# Side-chain replacements in a nanobody against ThiS

The site on the bacterial thiamine biosynthesis protein ThiS poses a mixed chemical problem. Neighbouring acidic residues on a helix lie beside loops that expose hydrophobic side chains, polar groups and backbone. A binder has to cover the nonpolar surface while compensating the polar groups for the water it displaces.

Target sequence: MITVNNRDQLDWTENMTVRDILKLMGHTYSLITVTVNDQLVEDEDYDSFIVPDHAFVSVFHLAHGG

Starting nanobody (VHH): EVQLVESGGRLVRTGGSLRLSCAASGFTSSNYTIGWFRQAPGKEREVVAAIFSDGGTTWHADFVKGRFTISRDNAKNTVYLQMNSLKPEDTAVYYCAASERPYYIRERSYTYWGQGTQVTVSS

Computed backbone of the complex, before any changes:
Amino acid sequence: MITVNNRDQLDWTENMTVRDILKLMGHTYSLITVTVNDQLVEDEDYDSFIVPDHAFVSVFHLAHGG
Amino acid sequence: EVQLVESGGRLVRTGGSLRLSCAASGFTSSNYTIGWFRQAPGKEREVVAAIFSDGGTTWHADFVKGRFTISRDNAKNTVYLQMNSLKPEDTAVYYCAASERPYYIRERSYTYWGQGTQVTVSS
């Protein structure tokens, strides 16, 4: 099980990437920040960052247009 | 300094099995991720499997799933790639590589590389 934003739980599967989580959550990729166990994951790495089982994932909007 | 030495590559017949070893030296912590890569003649090098620093998380490429298994023996600082049901298309130089960035499978995250060990699978 993966926990997203301390609220949603997703079934974990082997080889699961950050991109897979975003697809399951229905997110667009605009103006979001992703962490996995408090480690920031850049959008260029969404397809190559492997999410461990029992991970805590945060997906949140950037606060400014900086 | 981290050094990685692969061993175990040899000629085997189709359907055979082989275990590759990656012996690490110079490790000062268990924070390195170890990956196996392979490069066949005329092809780009590709990631085959990885075992991450937590010791429990592994990744296997779809083309080897069910046939290859990566594992780690922390007491010996050695990572293994068990290869079963070998096919001629598995013929390649196999490289062990290490990364300081956990959970990444992309090649550019791997900064330490072994010299490679040749695996040849014949009919």

All structures and outcomes here are computed rather than measured, with effects on binding inferred from how each predicted interface scores. Numbering is sequential along each chain and follows no antibody scheme.

In the starting model, the binder's CDR3 pairs backbone to backbone with a target loop, Tyr103 hydrogen-bonding to target Ile50 and Ile105 to target Ser48. Binder Arg101 and Arg106 form salt bridges with target Asp45, and Arg108 with target Glu44. From CDR2, Phe52 and Trp59 lie against target Ile50. This is the first working design.

## Variant 1: Arg106→Tyr

With Arg106→Tyr in CDR3, the variant scores below the working design. The arginine pairs with target Asp45 and rests against target Ser48, while the tyrosine variant cannot be placed reliably. Lost charge is one possible cause, but a rigid ring may simply fit this polar spot poorly. Arg106 stays.

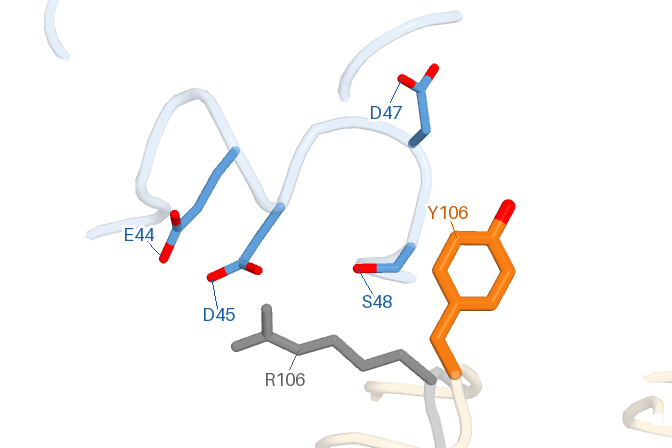
Arg106→Tyr, with the old side chain in gray, the new one in orange, and target Glu44, Asp45, Asp47 and Ser48 in blue. Throughout, dashed lines are the polar contacts of just the one model drawn; a bond that most other predictions lack is treated as absent in the text.

## Variant 2: Trp59→Arg and Ile105→Tyr

Combining Trp59→Arg in CDR2 with Ile105→Tyr in CDR3 gives a variant that scores far below the working design. Both original side chains touch target Ile50, with Trp59 also reaching target Asn15 and Ile105 target Ser48. The new contacts are uncertain. A charge and a bulkier ring may disrupt the nonpolar cover over Ile50, and neither is kept.

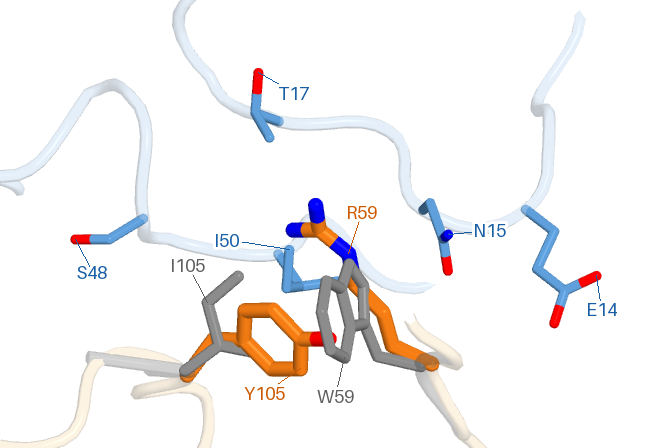
Trp59→Arg and Ile105→Tyr laid onto the earlier design's pose, with target Asn15, Ser48 and Ile50.

## Variant 3: Ile105→Thr and Arg106→Lys

The CDR3 pair Ile105→Thr and Arg106→Lys scores below the working design and is dropped. Threonine offers less nonpolar surface where isoleucine meets target Ser48 and Ile50. Lysine keeps the charge that faces target Asp45 but changes its reach and hydrogen-bonding geometry. Without a dependable model of the complex, either could be responsible.

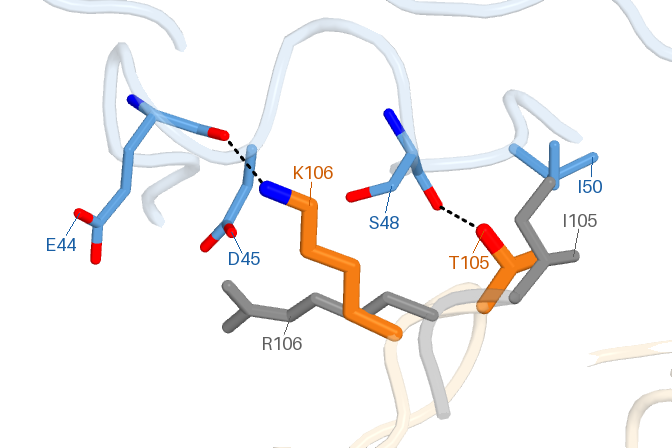
Ile105→Thr and Arg106→Lys beside target Glu44, Asp45, Ser48 and Ile50.

## Variant 4: Trp59→Ser and Arg108→Lys

Trp59→Ser together with Arg108→Lys scores below the working design. Serine removes the broad ring lying on target Asn15 and Ile50, whereas lysine could in principle preserve the CDR3 salt bridge to target Glu44. Chemistry makes the lost ring the likelier cause, although the binder's placement is too uncertain to check this. The pair is set aside.

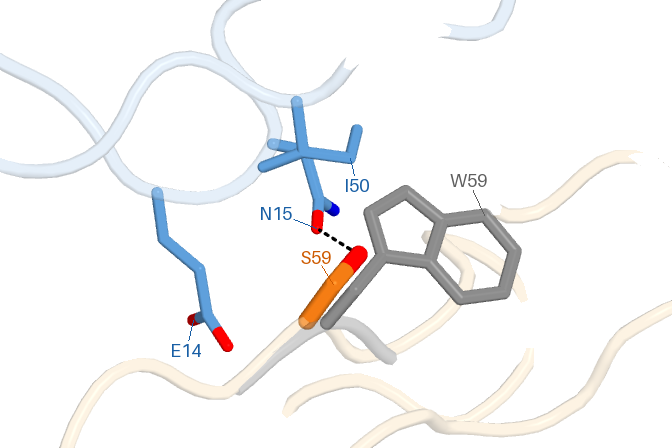
Trp59→Ser with target Glu14, Asn15 and Ile50.

## Variant 5: Arg106→Ser

On its own, Arg106→Ser scores above the working design. The salt bridge from this position to target Asp45 disappears, and serine only grazes target Ser48, so the local contacts do not explain the gain. In the new model, binder Arg108 pairs with target Asp45 in place of Glu44, and binder Arg101 hardly reaches Asp45. A small residue may let this arginine-rich loop settle more comfortably. Ser106 is carried forward.

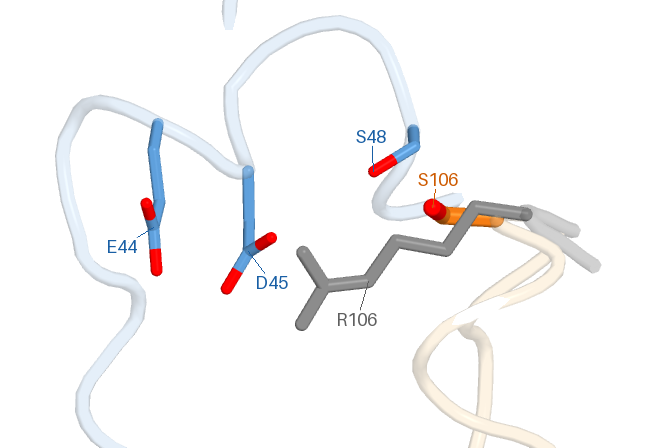
Arg106→Ser near target Glu44, Asp45 and Ser48.

## Variant 6: Arg101→Tyr and Arg108→Phe

The variant carrying Arg101→Tyr and Arg108→Phe in CDR3 scores below the working design. Arg101 makes only glancing contact with target Asp45, but Arg108 holds a salt bridge to it that phenylalanine cannot form. That loss is a plausible cause, though no trustworthy pose emerges and the replacements are not separated. Both arginines remain.

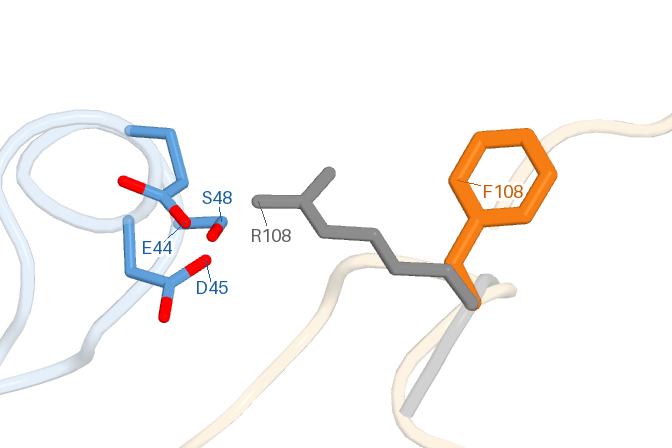
Arg108→Phe with target Glu44, Asp45 and Ser48.

## Variant 7: Trp59→Phe and Ser109→Tyr

With Trp59→Phe and Ser109→Tyr, the variant scores above the working design. Phenylalanine preserves the contacts with target Asn15 and Ile50. In CDR3, where Ser109 has no lasting contact, tyrosine lies against target Asp45 and hydrogen-bonds to it, a suitable role for a long side chain ending in a donor.

Elsewhere, binder Thr58 and framework His60 gain hydrogen bonds to target Glu14, while binder Pro102 loosens from target Gln39. The added polar contacts may account for the gain, but this variant alone cannot apportion it. Both replacements join the working design.

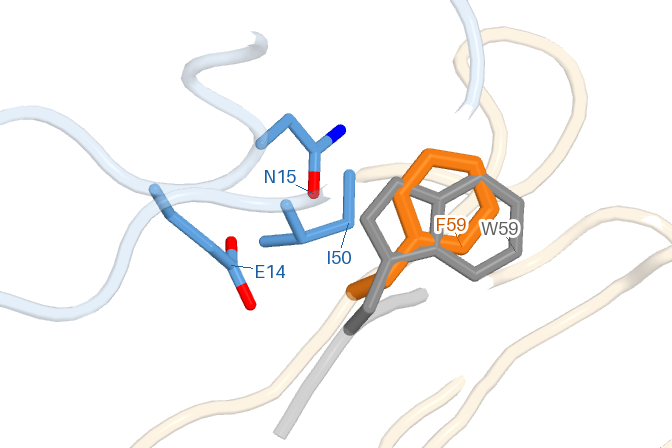
Trp59→Phe beside target Glu14, Asn15 and Ile50.

## Variant 8: Phe59→Ser and Tyr104→Val

Phe59→Ser plus Tyr104→Val scores far below the working design and is discarded. Phe59 covers target Asn15 and Ile50, and Tyr104 in CDR3 lies across target Asp45 and Phe49. The smaller residues probably leave too little contact surface in these loops, although the prediction settles on no reliable arrangement.

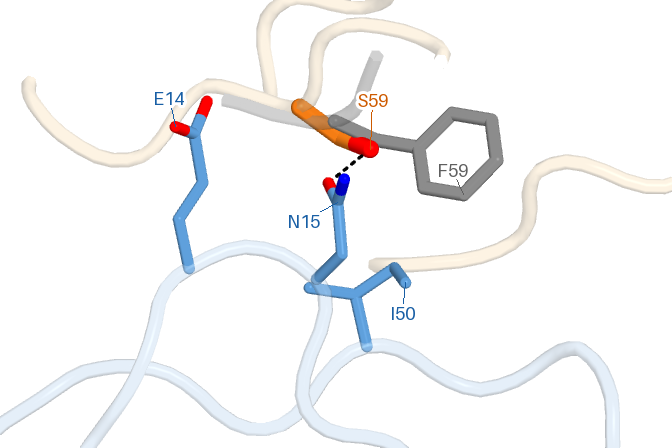
Phe59→Ser near target Glu14, Asn15 and Ile50.

## Variant 9: Pro102→Ser and Tyr103→Pro

Making Pro102→Ser and Tyr103→Pro in CDR3 yields a variant that scores below the working design. Pro102 only brushes target Gln39 and Phe49, while Ser102 makes a backbone hydrogen bond to Gln39. Pro103 retains the tyrosine's contact with target Phe49 and its backbone bond to target Ile50, but no longer reaches target Pro52. That lost surface, or strain from moving the proline, may outweigh the new bond. Neither replacement is adopted.

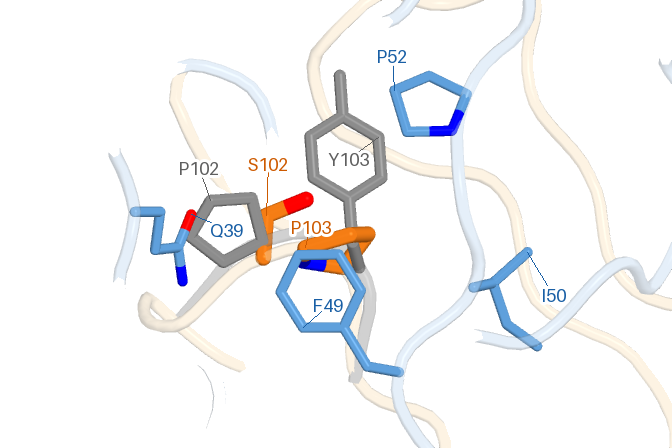
Pro102→Ser and Tyr103→Pro with target Gln39, Phe49, Ile50 and Pro52.

## Variant 10: Phe59→Val and Ser106→Gln

When Phe59→Val accompanies Ser106→Gln, the variant scores far below the working design. Its contacts cannot be read with confidence. Valine is hydrophobic but may be too short to span target Asn15 and Ile50 as the ring does, and glutamine adds bulk where serine just reaches target Ser48. Phe59 and Ser106 stay.

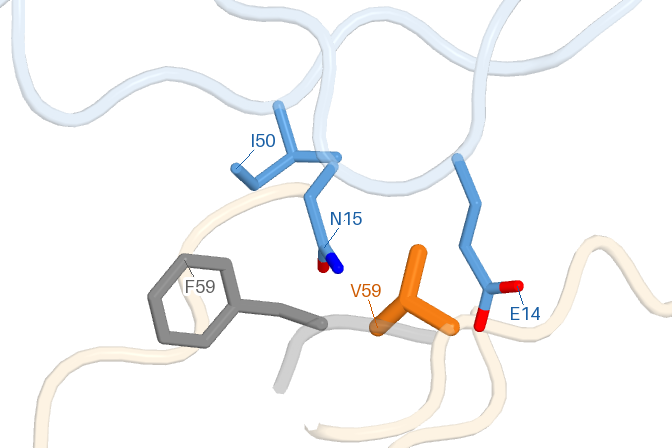
Phe59→Val beside target Glu14, Asn15 and Ile50.

## Variant 11: Pro102→Ile and Arg108→Lys

The CDR3 replacements Pro102→Ile and Arg108→Lys together score above the working design. Isoleucine, like proline, only skims target Gln39 and Phe49. Lysine forms salt bridges with both target Glu44 and Asp45, where arginine engages Asp45 alone. Sharing a positive charge between the adjacent acids is a reasonable explanation, though freeing the backbone from proline could also contribute. Both are carried forward.

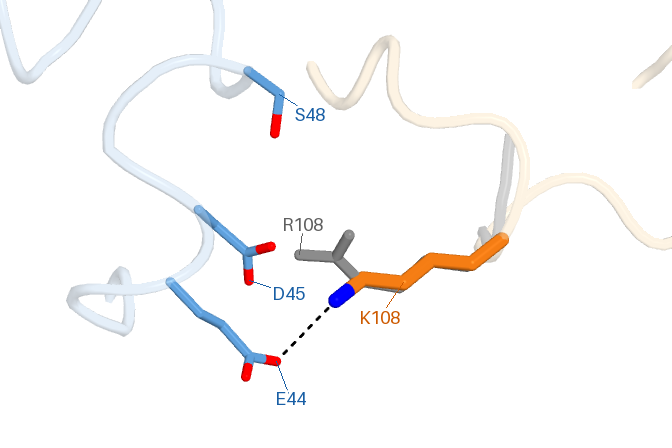
Arg108→Lys with target Glu44, Asp45 and Ser48.

## Variant 12: Phe52→Leu and Phe59→Gln

In CDR2, Phe52→Leu with Phe59→Gln scores far below the working design. Both rings rest on target Ile50, and Phe59 also meets target Asn15. The variant has no well-defined placement, but a flexible, polar glutamine seems a poorer substitute on this surface than a still hydrophobic leucine. Both phenylalanines are retained.

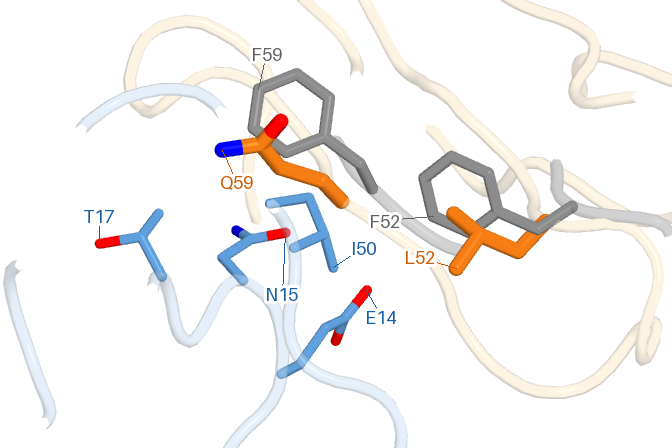
Phe52→Leu and Phe59→Gln near target Glu14, Asn15, Thr17 and Ile50.

## Variant 13: Tyr103→Met and Tyr104→Asp

Tyr103→Met paired with Tyr104→Asp scores about level with the working design. Methionine keeps the contacts with target Phe49 and Pro52 and the backbone bond to target Ile50, suggesting that position 103 needs no ring. Asp104 gives up the tyrosine's packing against target Asp45 and Phe49 to touch and hydrogen-bond with target Ser48. This may offset the cost of bringing a negative charge close to Asp45. The working design keeps its tyrosines.

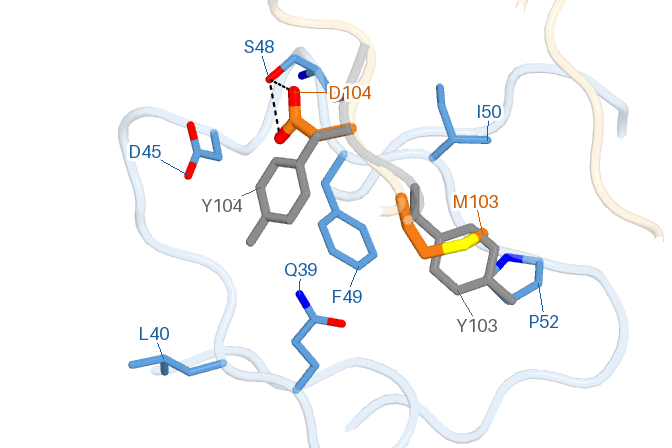
Tyr103→Met and Tyr104→Asp with target Asp45, Ser48, Phe49, Ile50 and Pro52.

## Variant 14: Phe59→Trp

The reversal Phe59→Trp scores much the same as the working design, which keeps Phe59. Either ring lies against target Asn15 and Ile50, so a flat aromatic face appears to matter more than its exact size. This also points to Tyr109 as the likelier source of the gain in variant 7, although the background has since changed.

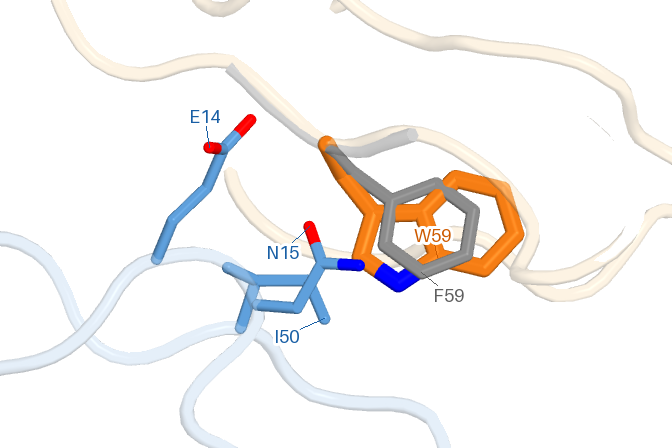
Phe59→Trp beside target Glu14, Asn15 and Ile50.

## Variant 15: Ser106→Arg

With Ser106→Arg, the variant scores on a par with the working design. Arginine makes fuller contact with target Ser48, but binder Lys108 loses its salt bridge to target Asp45, and these effects may cancel. Serine's earlier advantage therefore seems to depend on the surrounding residues. Ser106 remains.

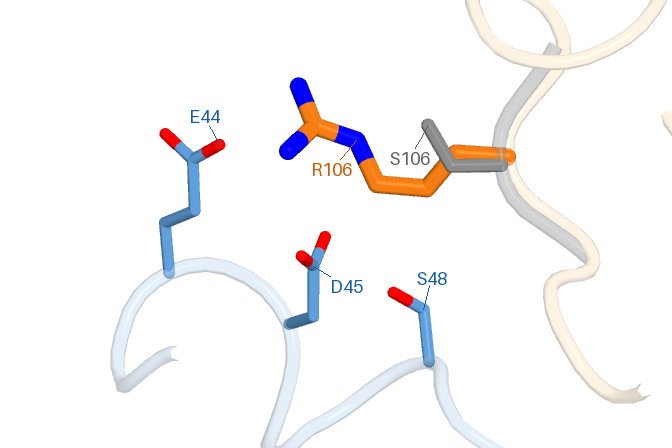
Ser106→Arg near target Glu44, Asp45 and Ser48.

## Variant 16: Phe52→Val

Phe52→Val scores roughly even with the working design and is not taken up. Valine loses the ring's steady contact with target Ile50, which suggests that this contact contributes little. By inference, the drop in variant 12 owes more to position 59, although Leu52 is not tested alone.

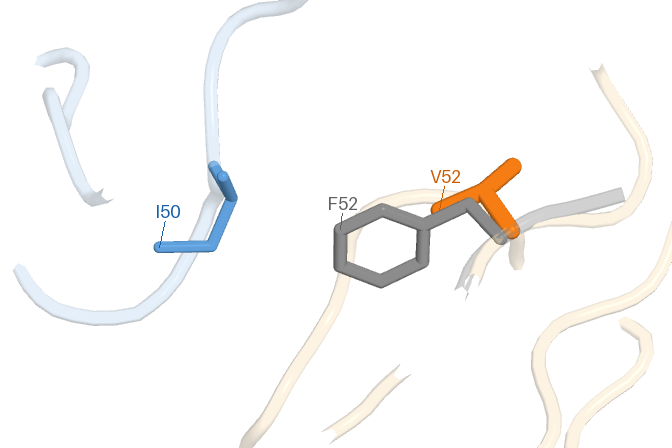
Phe52→Val with target Ile50.

## Variant 17: Tyr104→His and Lys108→His

The variant with Tyr104→His and Lys108→His scores about level with the working design. His104 keeps a ring against target Asp45 and Phe49. His108 loses the salt bridges to target Glu44 and Asp45, leaving only faint contact with the latter. The contacts do not explain why this carries no apparent cost. Tyr104 and Lys108 stay.

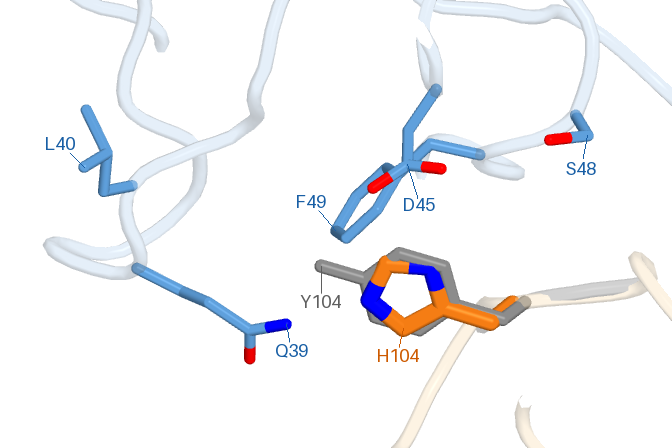
Tyr104→His beside target Gln39, Leu40, Asp45, Ser48 and Phe49.

## Variant 18: Ser106→Arg and Tyr109→Ala

Together, Ser106→Arg and Tyr109→Ala score below the working design. In place of serine's light touch on target Ser48, Arg106 pairs with target Glu44 and Asp45, while binder Lys108 loses its bridge to Asp45. Alanine removes the tyrosine's hydrogen bond and packing with that same acid. Since Ser106→Arg alone is neutral in this background, losing Tyr109 is the probable cause. Neither replacement is kept.

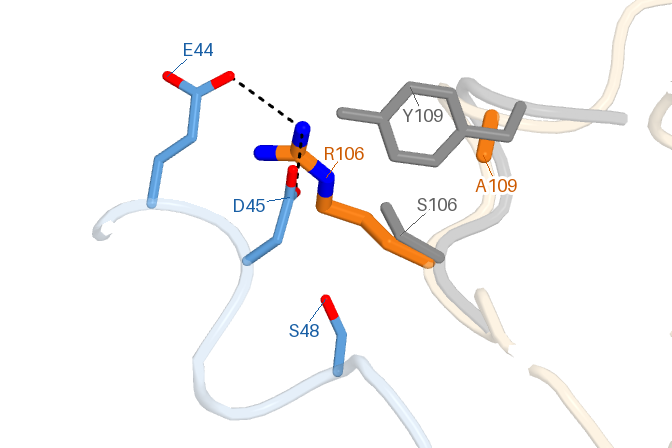
Ser106→Arg and Tyr109→Ala with target Glu44, Asp45 and Ser48.

## Trp59→Phe, Pro102→Ile, Arg106→Ser, Arg108→Lys and Ser109→Tyr together

The best design overall is variant 11, which also carries the replacements from variants 5 and 7. It scores far above the starting nanobody, and its interface is predicted with moderate confidence.

Final sequence: EVQLVESGGRLVRTGGSLRLSCAASGFTSSNYTIGWFRQAPGKEREVVAAIFSDGGTTFHADFVKGRFTISRDNAKNTVYLQMNSLKPEDTAVYYCAASERIYYISEKYYTYWGQGTQVTVSS

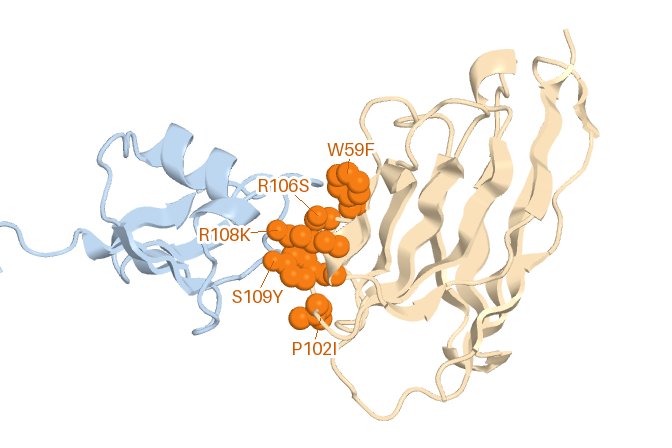
The whole final complex, with the target in pale blue, the binder in pale orange and the side chains that differ from the start as orange spheres.

## What the predictions favor against ThiS

The favored designs pair the backbone of binder positions 103 and 105 with target Ile50 and Ser48. Position 103 suits a side chain that reaches target Phe49 and Pro52, as tyrosine and methionine do. Isoleucine remains the choice at 105, though its alternatives appear only in paired replacements. Binder Thr58 and His60 add hydrogen bonds to target Glu14.

At binder position 59, the predictions favor phenylalanine or tryptophan over target Asn15 and Ile50. Every variant with a nonaromatic residue there scores lower, though each also carries another replacement.

Facing the acidic helix, the models favor binder Tyr109 against target Asp45. Lys108 complements both acids, but its charge appears dispensable alongside His104. Serine is enough at binder position 106, and positions 52 and 104 tolerate some change.

The changes to avoid are removing the ring at 59 or 109, placing tyrosine at 106, moving the proline from 102 to 103, and putting aromatics at 101 and 108 together. Adding positive charge near the target's acids does not by itself improve predicted binding.